Interviewer: The target is YxaF, an uncharacterized HTH-type transcriptional regulator from Bacillus subtilis. Its site is a mostly helical surface bordered by loops.

Target sequence: MTSRGDSREKILHTASRLFQLQGYHATGLNQIVKESGAPKGSLYHFFPNGKEELAIEAVTYTGKIVEHLIQQSMDESSDPVEAIQLFIKKTASQFDNTESIKGIPVGLLASETALISEPLRTVCMKVFKSWEAVFARKLMENGFAEEEANQLGTLINSMIEGGIMLSLTNKDKTPLLLIAEQIPVLVRKKG

Starting minibinder, 88 residues: SYVDLTKDELKKFDKAFDEVMEEYGNKPPTSDEQFDEMLDIFLKKYQKALGKKEPFTDEERADLREAFLIAVDAWHIEHNGFGLLKLN

The two are predicted to dock like this:
């Protein structure tokens, strides 16, 4: 916190927060600098290619946080159904307090930018794949073949992203709870 | 990164992290100075838990600082909902 990297880190952290809250296009560089507490002019010093460069790193940072949360939930139970349900329920509980509803980790920015920025499309794709990989590894550790585990990881991520969007617009966690109820059906061995 | 750690390393990381949070009343850092204090304690606890005789290298410390910041933000989200912790 006492080095030159601290200002860069504050800018990156603030951008990550604002992109989650209000998306890419609604977030201005002057707002980021102001709210970060970093010195004026420091943003272009650390991110000379501007908003797009900053957003790539911000999405990556946010992606690592979500990846960490998924991994923690996967580690709390040896049963992959319980572990996946735990993550979904923890995500749903974030809607219990309307003051705590503060945006979408990556999905809003991803939806805004995928058709207009190849670099942002690519980083968002890599982030989503990294989350899906955590689910897939848990499934493979529990007897699922790699191809099936990867497909389930994608399906689970798809449902959670949709569930977040619906829960936000409904101001209600029910869509995510419905998804959690279906995990035992989705994640079942046929045999 | 955190997801690349072995299961044993993850357990030790989480234990060291939880001990630091408990030492600070299960509250996130409220300033840059307090963050640095918590990080220093975490690094000592994690080094000891790993049985590591040598101090972390500068590169390892930089990587662990990032991992610790991510862990604080993950903890904040889990306890307070979406949104990153503001530090002043």
């Amino acid at each position: 916190m006492t080095s030159r990297g601290d200002s860069r880190e504050k800018i990156l952290h603030t951008a990550s927060r604002l992109f989650q809250l209000q998306g890419y296009h609604a977030t201005g560089l002057n707002q980021i600098v102001k709210e970060s507490g970093a010195p004026k002019g420091s943003l272009y010093h650390f991110f000379p290619n501007g908003k797009e460069e900053l957003a790539i790193e911000a999405v990556t940072y946010t992606g690592k946080i979500v990846e960490h949360l998924i991994q923690q939930s996967m580690d709390e139970s040896s049963d992959p159904v319980e572990a996946i349900q735990l993550f979904i329920k923890k995500t749903a509980s974030q809607f219990d307090n309307t003051e705590s509803i503060k945006g979408i980790p990556v999905g809003l920015l991803a939806s805004e930018t995928a058709l207009i920025s190849e670099p942002l499309r690519t980083v968002c794709m890599k982030v989503f794949k990294s989350w899906e990989a955590v689910f897939a590894r848990k499934l493979m550790e529990n007897g699922f073949a790699e191809e099936e585990a990867n497909q389930l990881g994608t399906l689970i991520n798809s449902m959670i992203e949709g569930g977040i969007m619906l829960s936000l617009t409904n101001k209600d966690k029910t869509p995510l709870l419905l998804i959690a109820e279906q995990i035992p059906v989705l994640v079942r061995k046929k045999g | 990164s955190y997801v690349d750690l072995t299961k044993d390393e993850l357990k030790k990381f989480d234990k060291a992290f939880d001990e630091v949070m408990e030492e600070y009343g299960n509250k996130p850092p409220t300033s840059d100075e307090q963050f640095d204090e918590m990080l220093d304690i975490f690094l000592k606890k994690y080094q000891k838990a790993l049985g590591k005789k040598e101090p972390f290298t500068d590169e390892e410390r930089a990587d662990l600082r990032e991992a610790f910041l991510i862990a604080v933000d993950a903890w904040h989200i889990e306890h307070n909902g979406f949104g990153l912790l503001k530090l002043n």

How are the mutants judged?

Designer: All structures and binding effects are computed, not measured. Each mutant is compared with its parent, the best design so far, and only improvements carry forward.

Interviewer: Binder G81, in a loop, grazes target Q94 and S100. Does the G81Q substitution tend to improve or spoil binding?

Designer: It is predicted to spoil it. Glutamine rests against target K102, but the pose shifts and hydrogen bonds to target H13 and Q94 are lost. The loop may need glycine's flexibility.

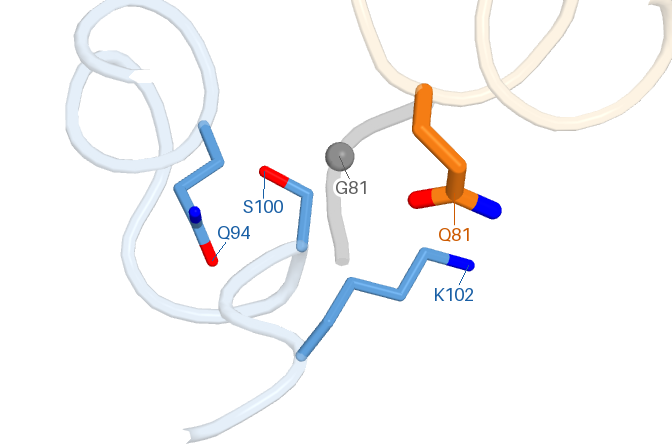
G81Q with target Q94, S100 and K102; the old side chain is gray, the new one orange and target residues blue. These views use one predicted model apiece and draw its polar contacts as dashes; some don't hold up in repeat predictions, and the text doesn't count them.

Interviewer: Binder loop residue K86 lies against target R17, a like charge. How does binding shift, if at all, with K86N?

Designer: Predicted binding hardly shifts. Asparagine only brushes R17, so lost packing may offset the relief from repulsion.

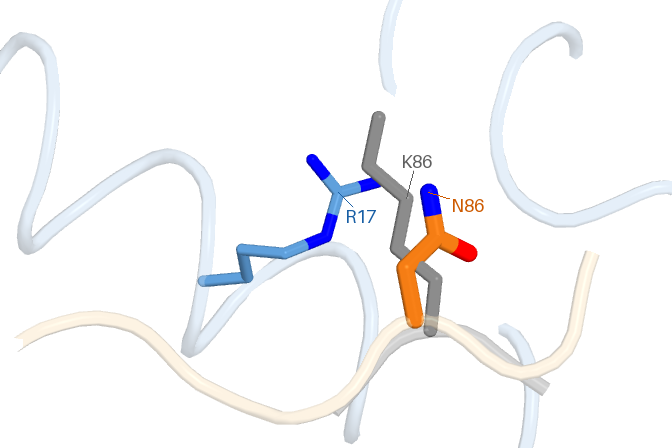
K86N with target R17.

Interviewer: A74, on binder helix 3, sits against target H68 and L69. Would A74L tighten or loosen the grip?

Designer: Loosen it, by prediction. No reliable pose emerges, so the new contacts are unknown. Leucine may be too bulky for the space alanine fills.

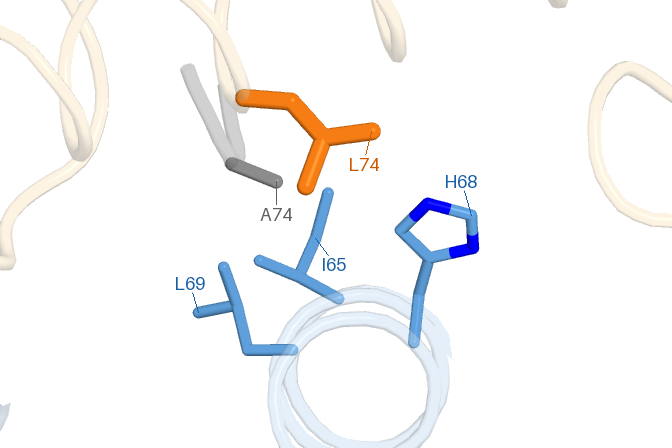
A74L with target I65, H68 and L69.

Interviewer: D36, on binder helix 2, touches target M1. Does the D36L mutant bind more tightly than the parent?

Designer: No, computed binding is essentially unchanged. Leucine finds no lasting partner, which suggests the contact with the target's terminus matters little.

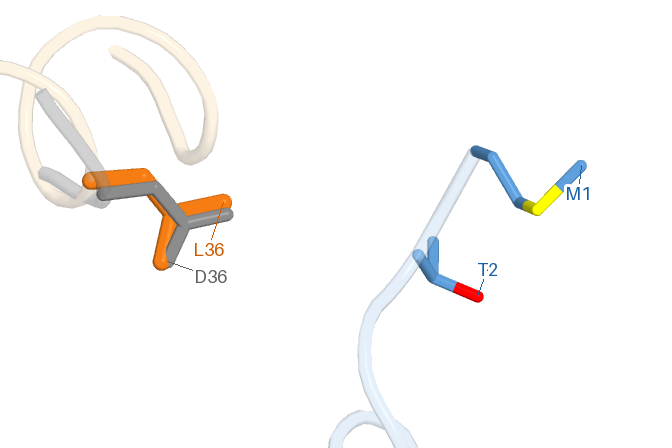
D36L with target M1 and T2.

Interviewer: Binder loop residue F82 nestles against target Q94, F95 and P105, with a backbone hydrogen bond to Q94. Does F82T improve or spoil binding?

Designer: Seemingly neither, in the predictions. Threonine merely skims target S100, and the pose shifts. New contacts elsewhere, with target R4, G5 and R137, may compensate for the ring.

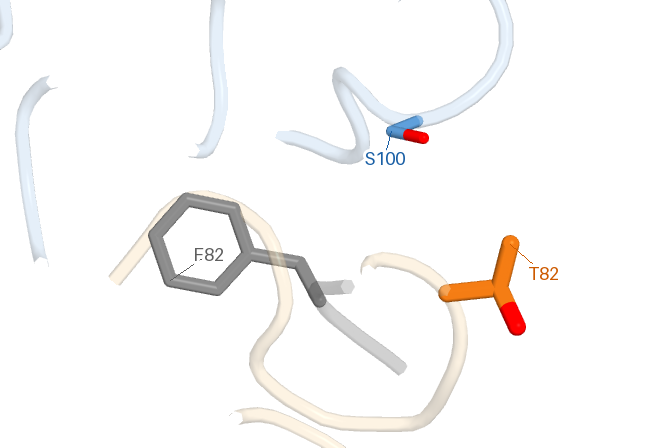
F82T with target S100, the old binder laid onto the new pose.

Interviewer: I77, on binder helix 3, leans on target L69. How does binding shift with I77H?

Designer: Predicted binding shifts downward. Histidine keeps that contact and hydrogen-bonds to target Q94, but the pose moves, and binder F82 loses Q94 while binder D73 loses its bond to target H13. A rigid, polar ring may fit poorly here.

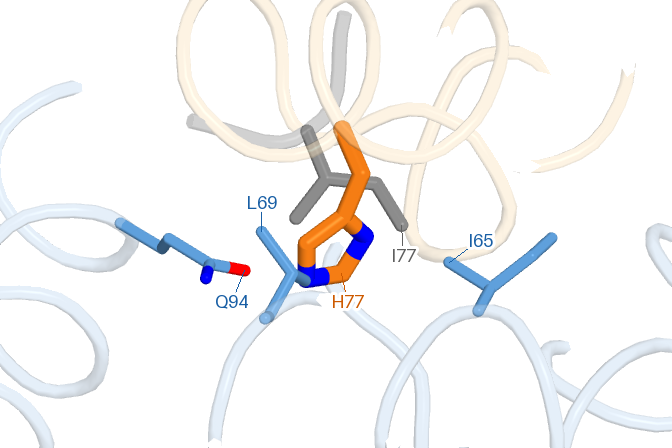
I77H with target I65, L69 and Q94.

Interviewer: D63, also on binder helix 3, has no consistent target contact. Would D63E tighten or loosen the grip?

Designer: It is expected to loosen it. Glutamate finds no partner either. Packing against target L69 and R17 is lost elsewhere, but nothing local explains the result.

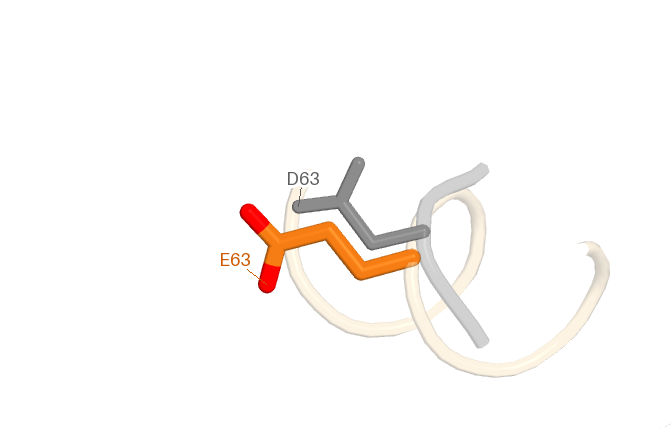
D63E, with no target residue close enough to draw.

Interviewer: D32, on binder helix 2, forms a salt bridge with target K10. Does the D32W mutant bind more tightly than the parent?

Designer: Yes, far more tightly, by prediction. Tryptophan spreads across target E9, K10 and H13. Charged side chains also offer carbon surface, and covering it with a broad ring probably outweighs an exposed salt bridge. This mutant becomes the parent.

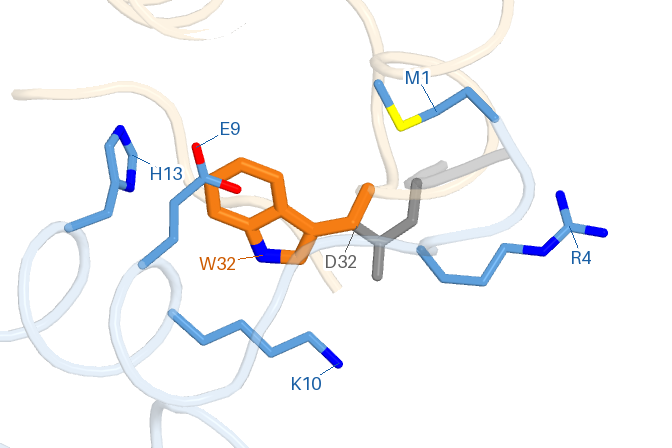
D32W with target M1, R4, E9, K10 and H13.

Interviewer: Binder loop residue V3 rests on target E67 and Q71. Does V3T tend to improve or spoil binding?

Designer: It seems to do neither, as modelled. Threonine, similar in shape, keeps both contacts and adds a hydrogen bond to E67, which may simply replace one with water.

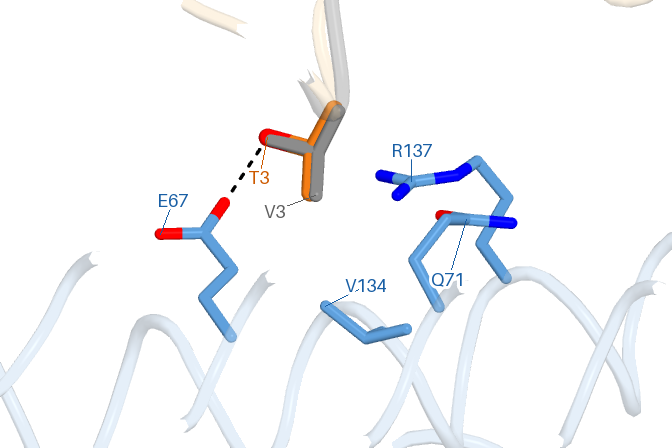
V3T with target E67, Q71, V134 and R137.

Interviewer: Binder F82 retains its earlier contacts and now also bonds backbone to backbone with target K102. How does binding shift with F82D?

Designer: Computed binding stays about level. Aspartate only grazes target S100 and I101, and the contacts don't explain why losing the ring costs so little.

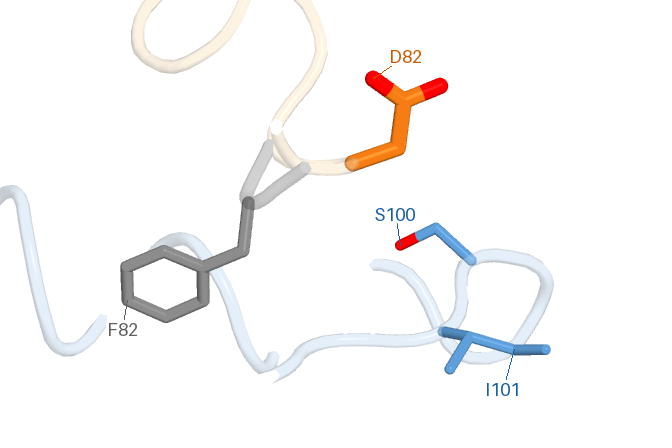
F82D with target S100 and I101, the old binder laid onto the new pose.

Interviewer: D14, on binder helix 1, just reaches target Q72. Would D14N tighten or loosen the grip?

Designer: Tighten it, the predictions say. Asparagine has no stable contact itself, though binder N80 gains a backbone hydrogen bond to target S100, and binder F82 reaches target I101. Removing a negative charge near target D75 may help. D14N joins D32W in the parent.

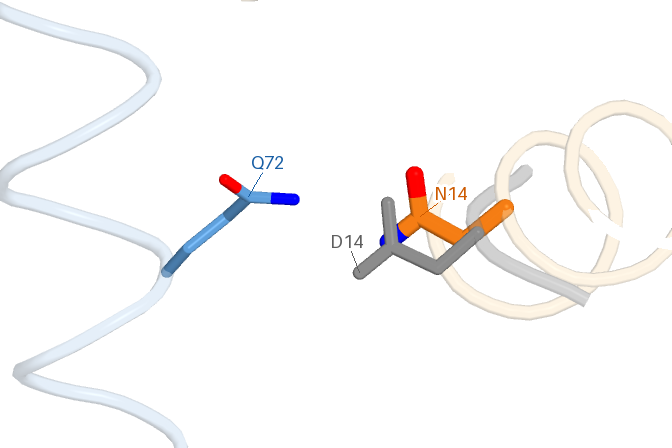
D14N with target Q72.

Interviewer: So binder F82 now touches target Q94, F95, I101 and P105, and bonds to K102. Does the F82L mutant bind more tightly than this parent?

Designer: No, predicted binding is weaker. Leucine keeps much of the packing but loses F95 and the hydrogen bond to Q94. That is an incomplete explanation, since threonine and aspartate gave up more without penalty in earlier parents.

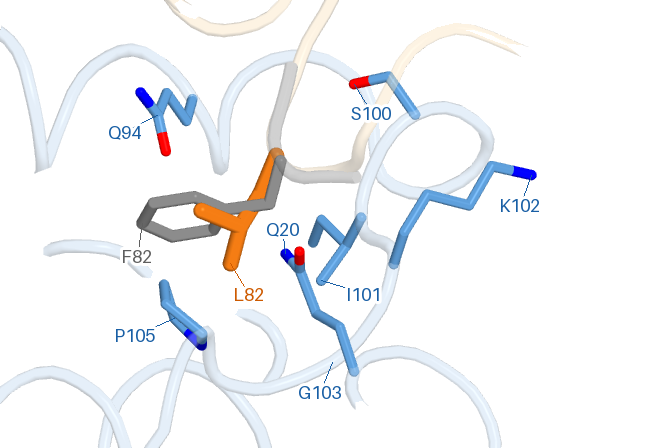
F82L with target Q94, S100, I101, K102 and P105 among the residues drawn.

Interviewer: Starting from those same phenylalanine contacts, does F82Q improve or spoil binding?

Designer: It is predicted to spoil it. Glutamine trades them for packing against target S100 and hydrogen bonds to the target backbone at E99 and S100. Like F82L, it loses binder N80's bond to S100, so this parent may depend more on its particular loop arrangement.

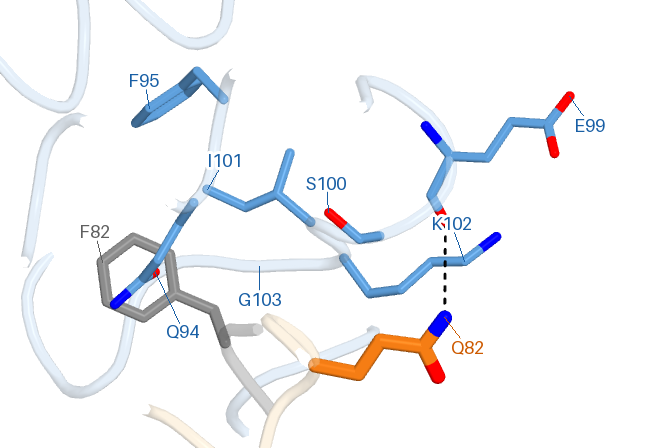
F82Q with target Q94, F95 and E99 through G103.

Interviewer: I70, on binder helix 3, sits among target Y61, K64, I65 and H68. How does binding shift with I70W?

Designer: Sharply downward, as computed. Tryptophan touches the same residues, but binder E66 loses its salt bridge to target K64, and binder L69 its backbone hydrogen bond to target Y61. The oversized ring probably displaces its neighbours.

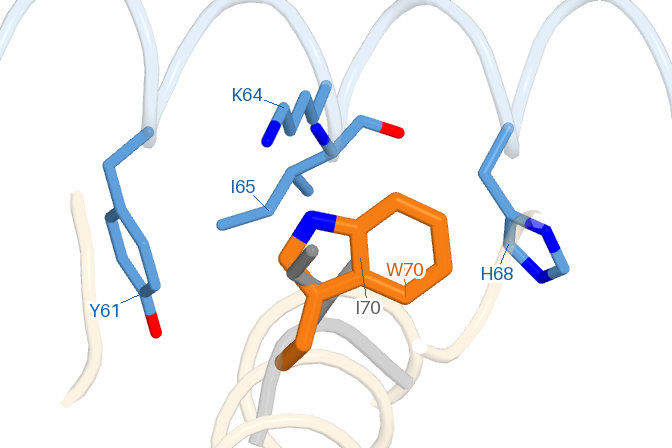
I70W with target Y61, K64, I65 and H68.

Interviewer: L10, on binder helix 1, lightly touches target D75 in this parent. Would L10R tighten or loosen the grip?

Designer: It is expected to tighten it. Arginine lies along target Q71 and forms a salt bridge with D75, while binder Y2 and V3 gain packing nearby. Its reach and positive charge likely suit this acidic spot. L10R is carried forward with D14N and D32W.

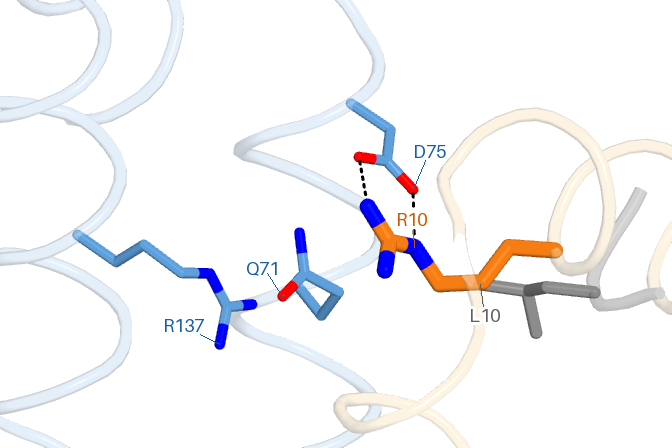
L10R with target Q71, D75 and R137.

Interviewer: R65, on binder helix 3, makes a salt bridge with target E9. Does the R65L mutant bind more tightly than the parent?

Designer: No, modelled binding is essentially unchanged. Leucine meets target T2 and S3 instead, and new contacts around that terminus may balance the lost bridge.

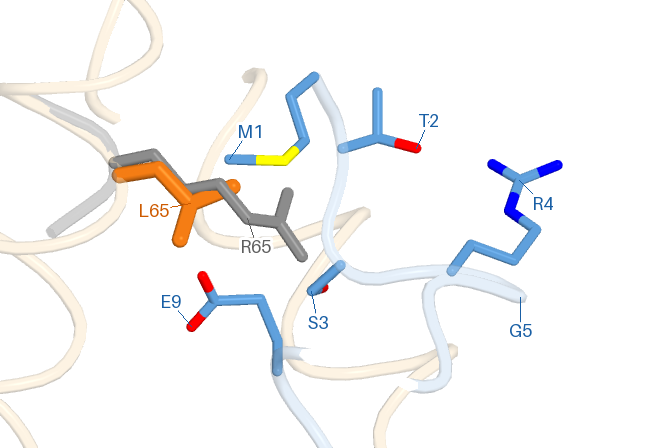
R65L with target M1 through G5, and E9.

Interviewer: Binder I77 touches target L69 and now has a backbone hydrogen bond to target Q94. Does I77M improve or spoil binding?

Designer: Apparently neither, by prediction. Methionine keeps both and also reaches target I65 and P105. A flexible, nonpolar chain seems to fit where histidine did not, though the added contacts bring no clear benefit.

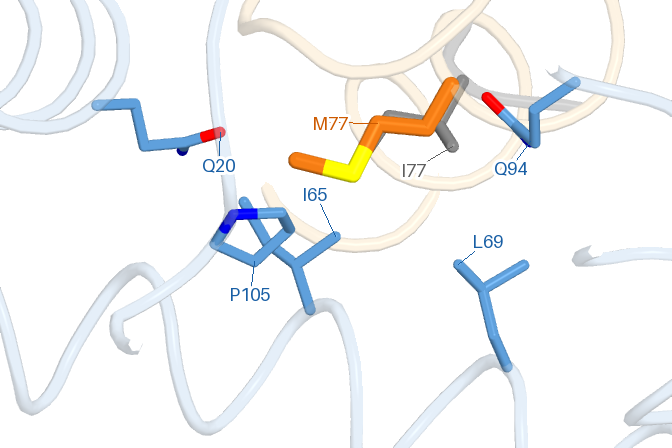
I77M with target Q20, I65, L69, Q94 and P105.

Interviewer: E78, on binder helix 3, touches target L69 and forms a salt bridge with target K90. How does binding shift with E78L?

Designer: Predicted binding doesn't noticeably shift. Leucine keeps the packing and drops the bridge, suggesting that this charge pair adds little overall.

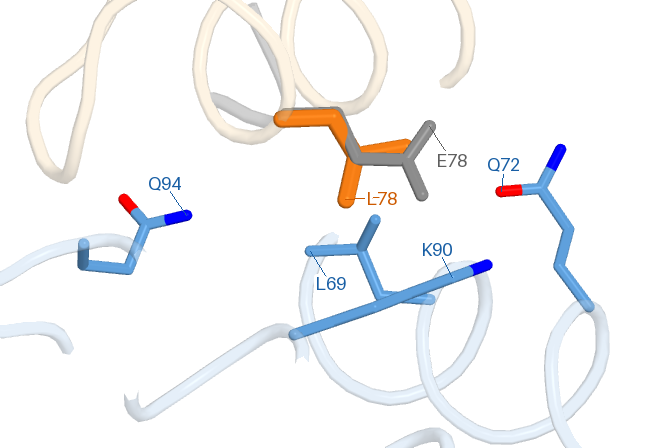
E78L with target L69, Q72, K90 and Q94.

Interviewer: Binder V3 still rests on target E67 and Q71. In the present parent, would V3T tighten or loosen the grip?

Designer: Likely neither, as computed. Threonine again keeps the packing and hydrogen-bonds to E67, so shape may matter more here than polarity.

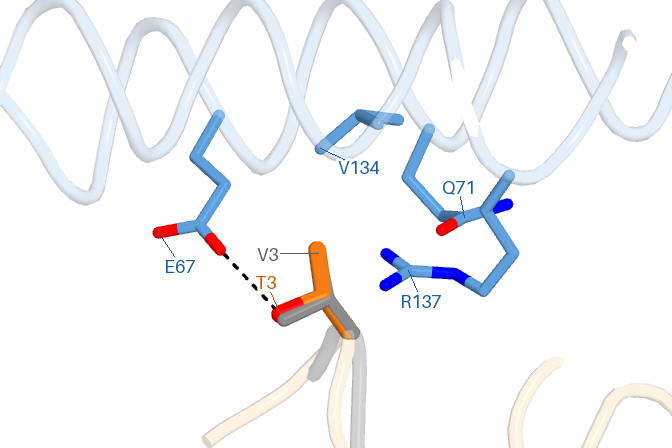
V3T in this parent, with target E67, Q71, V134 and R137.

Interviewer: Which design ranks best overall?

Designer: The one carrying L10R/D14N/D32W. It is predicted to bind far better than the start, and its interface is modelled with confidence.

Final sequence: SYVDLTKDERKKFNKAFDEVMEEYGNKPPTSWEQFDEMLDIFLKKYQKALGKKEPFTDEERADLREAFLIAVDAWHIEHNGFGLLKLN

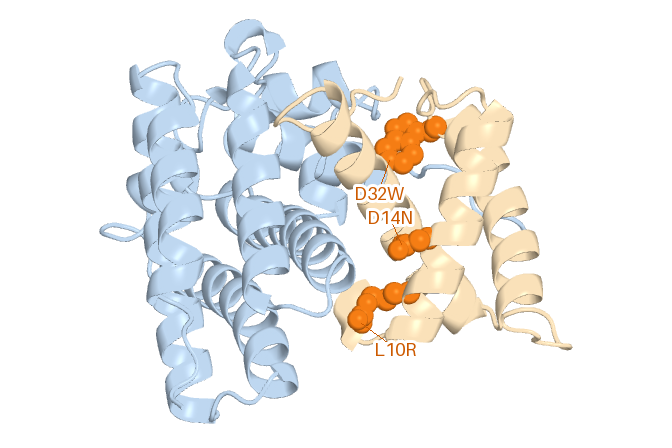
The whole final complex, target pale blue and binder pale orange, with the L10R/D14N/D32W side chains as orange spheres.

Interviewer: What does this target want from a binder?

Designer: The predictions favor a closely fitted helix 3: isoleucine at binder position 70 among target Y61, K64, I65 and H68, a small residue at 74, and a nonpolar chain such as isoleucine or methionine at 77. Binder D73 hydrogen-bonds to target H13 and Y61, and binder L84 packs broadly beside them, though no substitution tests either.

Around that core, they favor a broad aromatic at binder position 32, covering target E9, K10 and H13. Near target D75, they favor arginine at binder position 10 and neutral asparagine over aspartate at 14. In the binder's loop, G81 and F82 are the safer choices, although the ring's value seems to depend on the parent.

They disfavor extra bulk at binder positions 70 and 74, histidine at 77, glutamine at 81 and, for unclear reasons, glutamate at 63. Binder positions 3, 36, 65, 78 and 86 tolerate the substitutions tried, so a hydrogen bond gained or a salt bridge lost need not change predicted binding.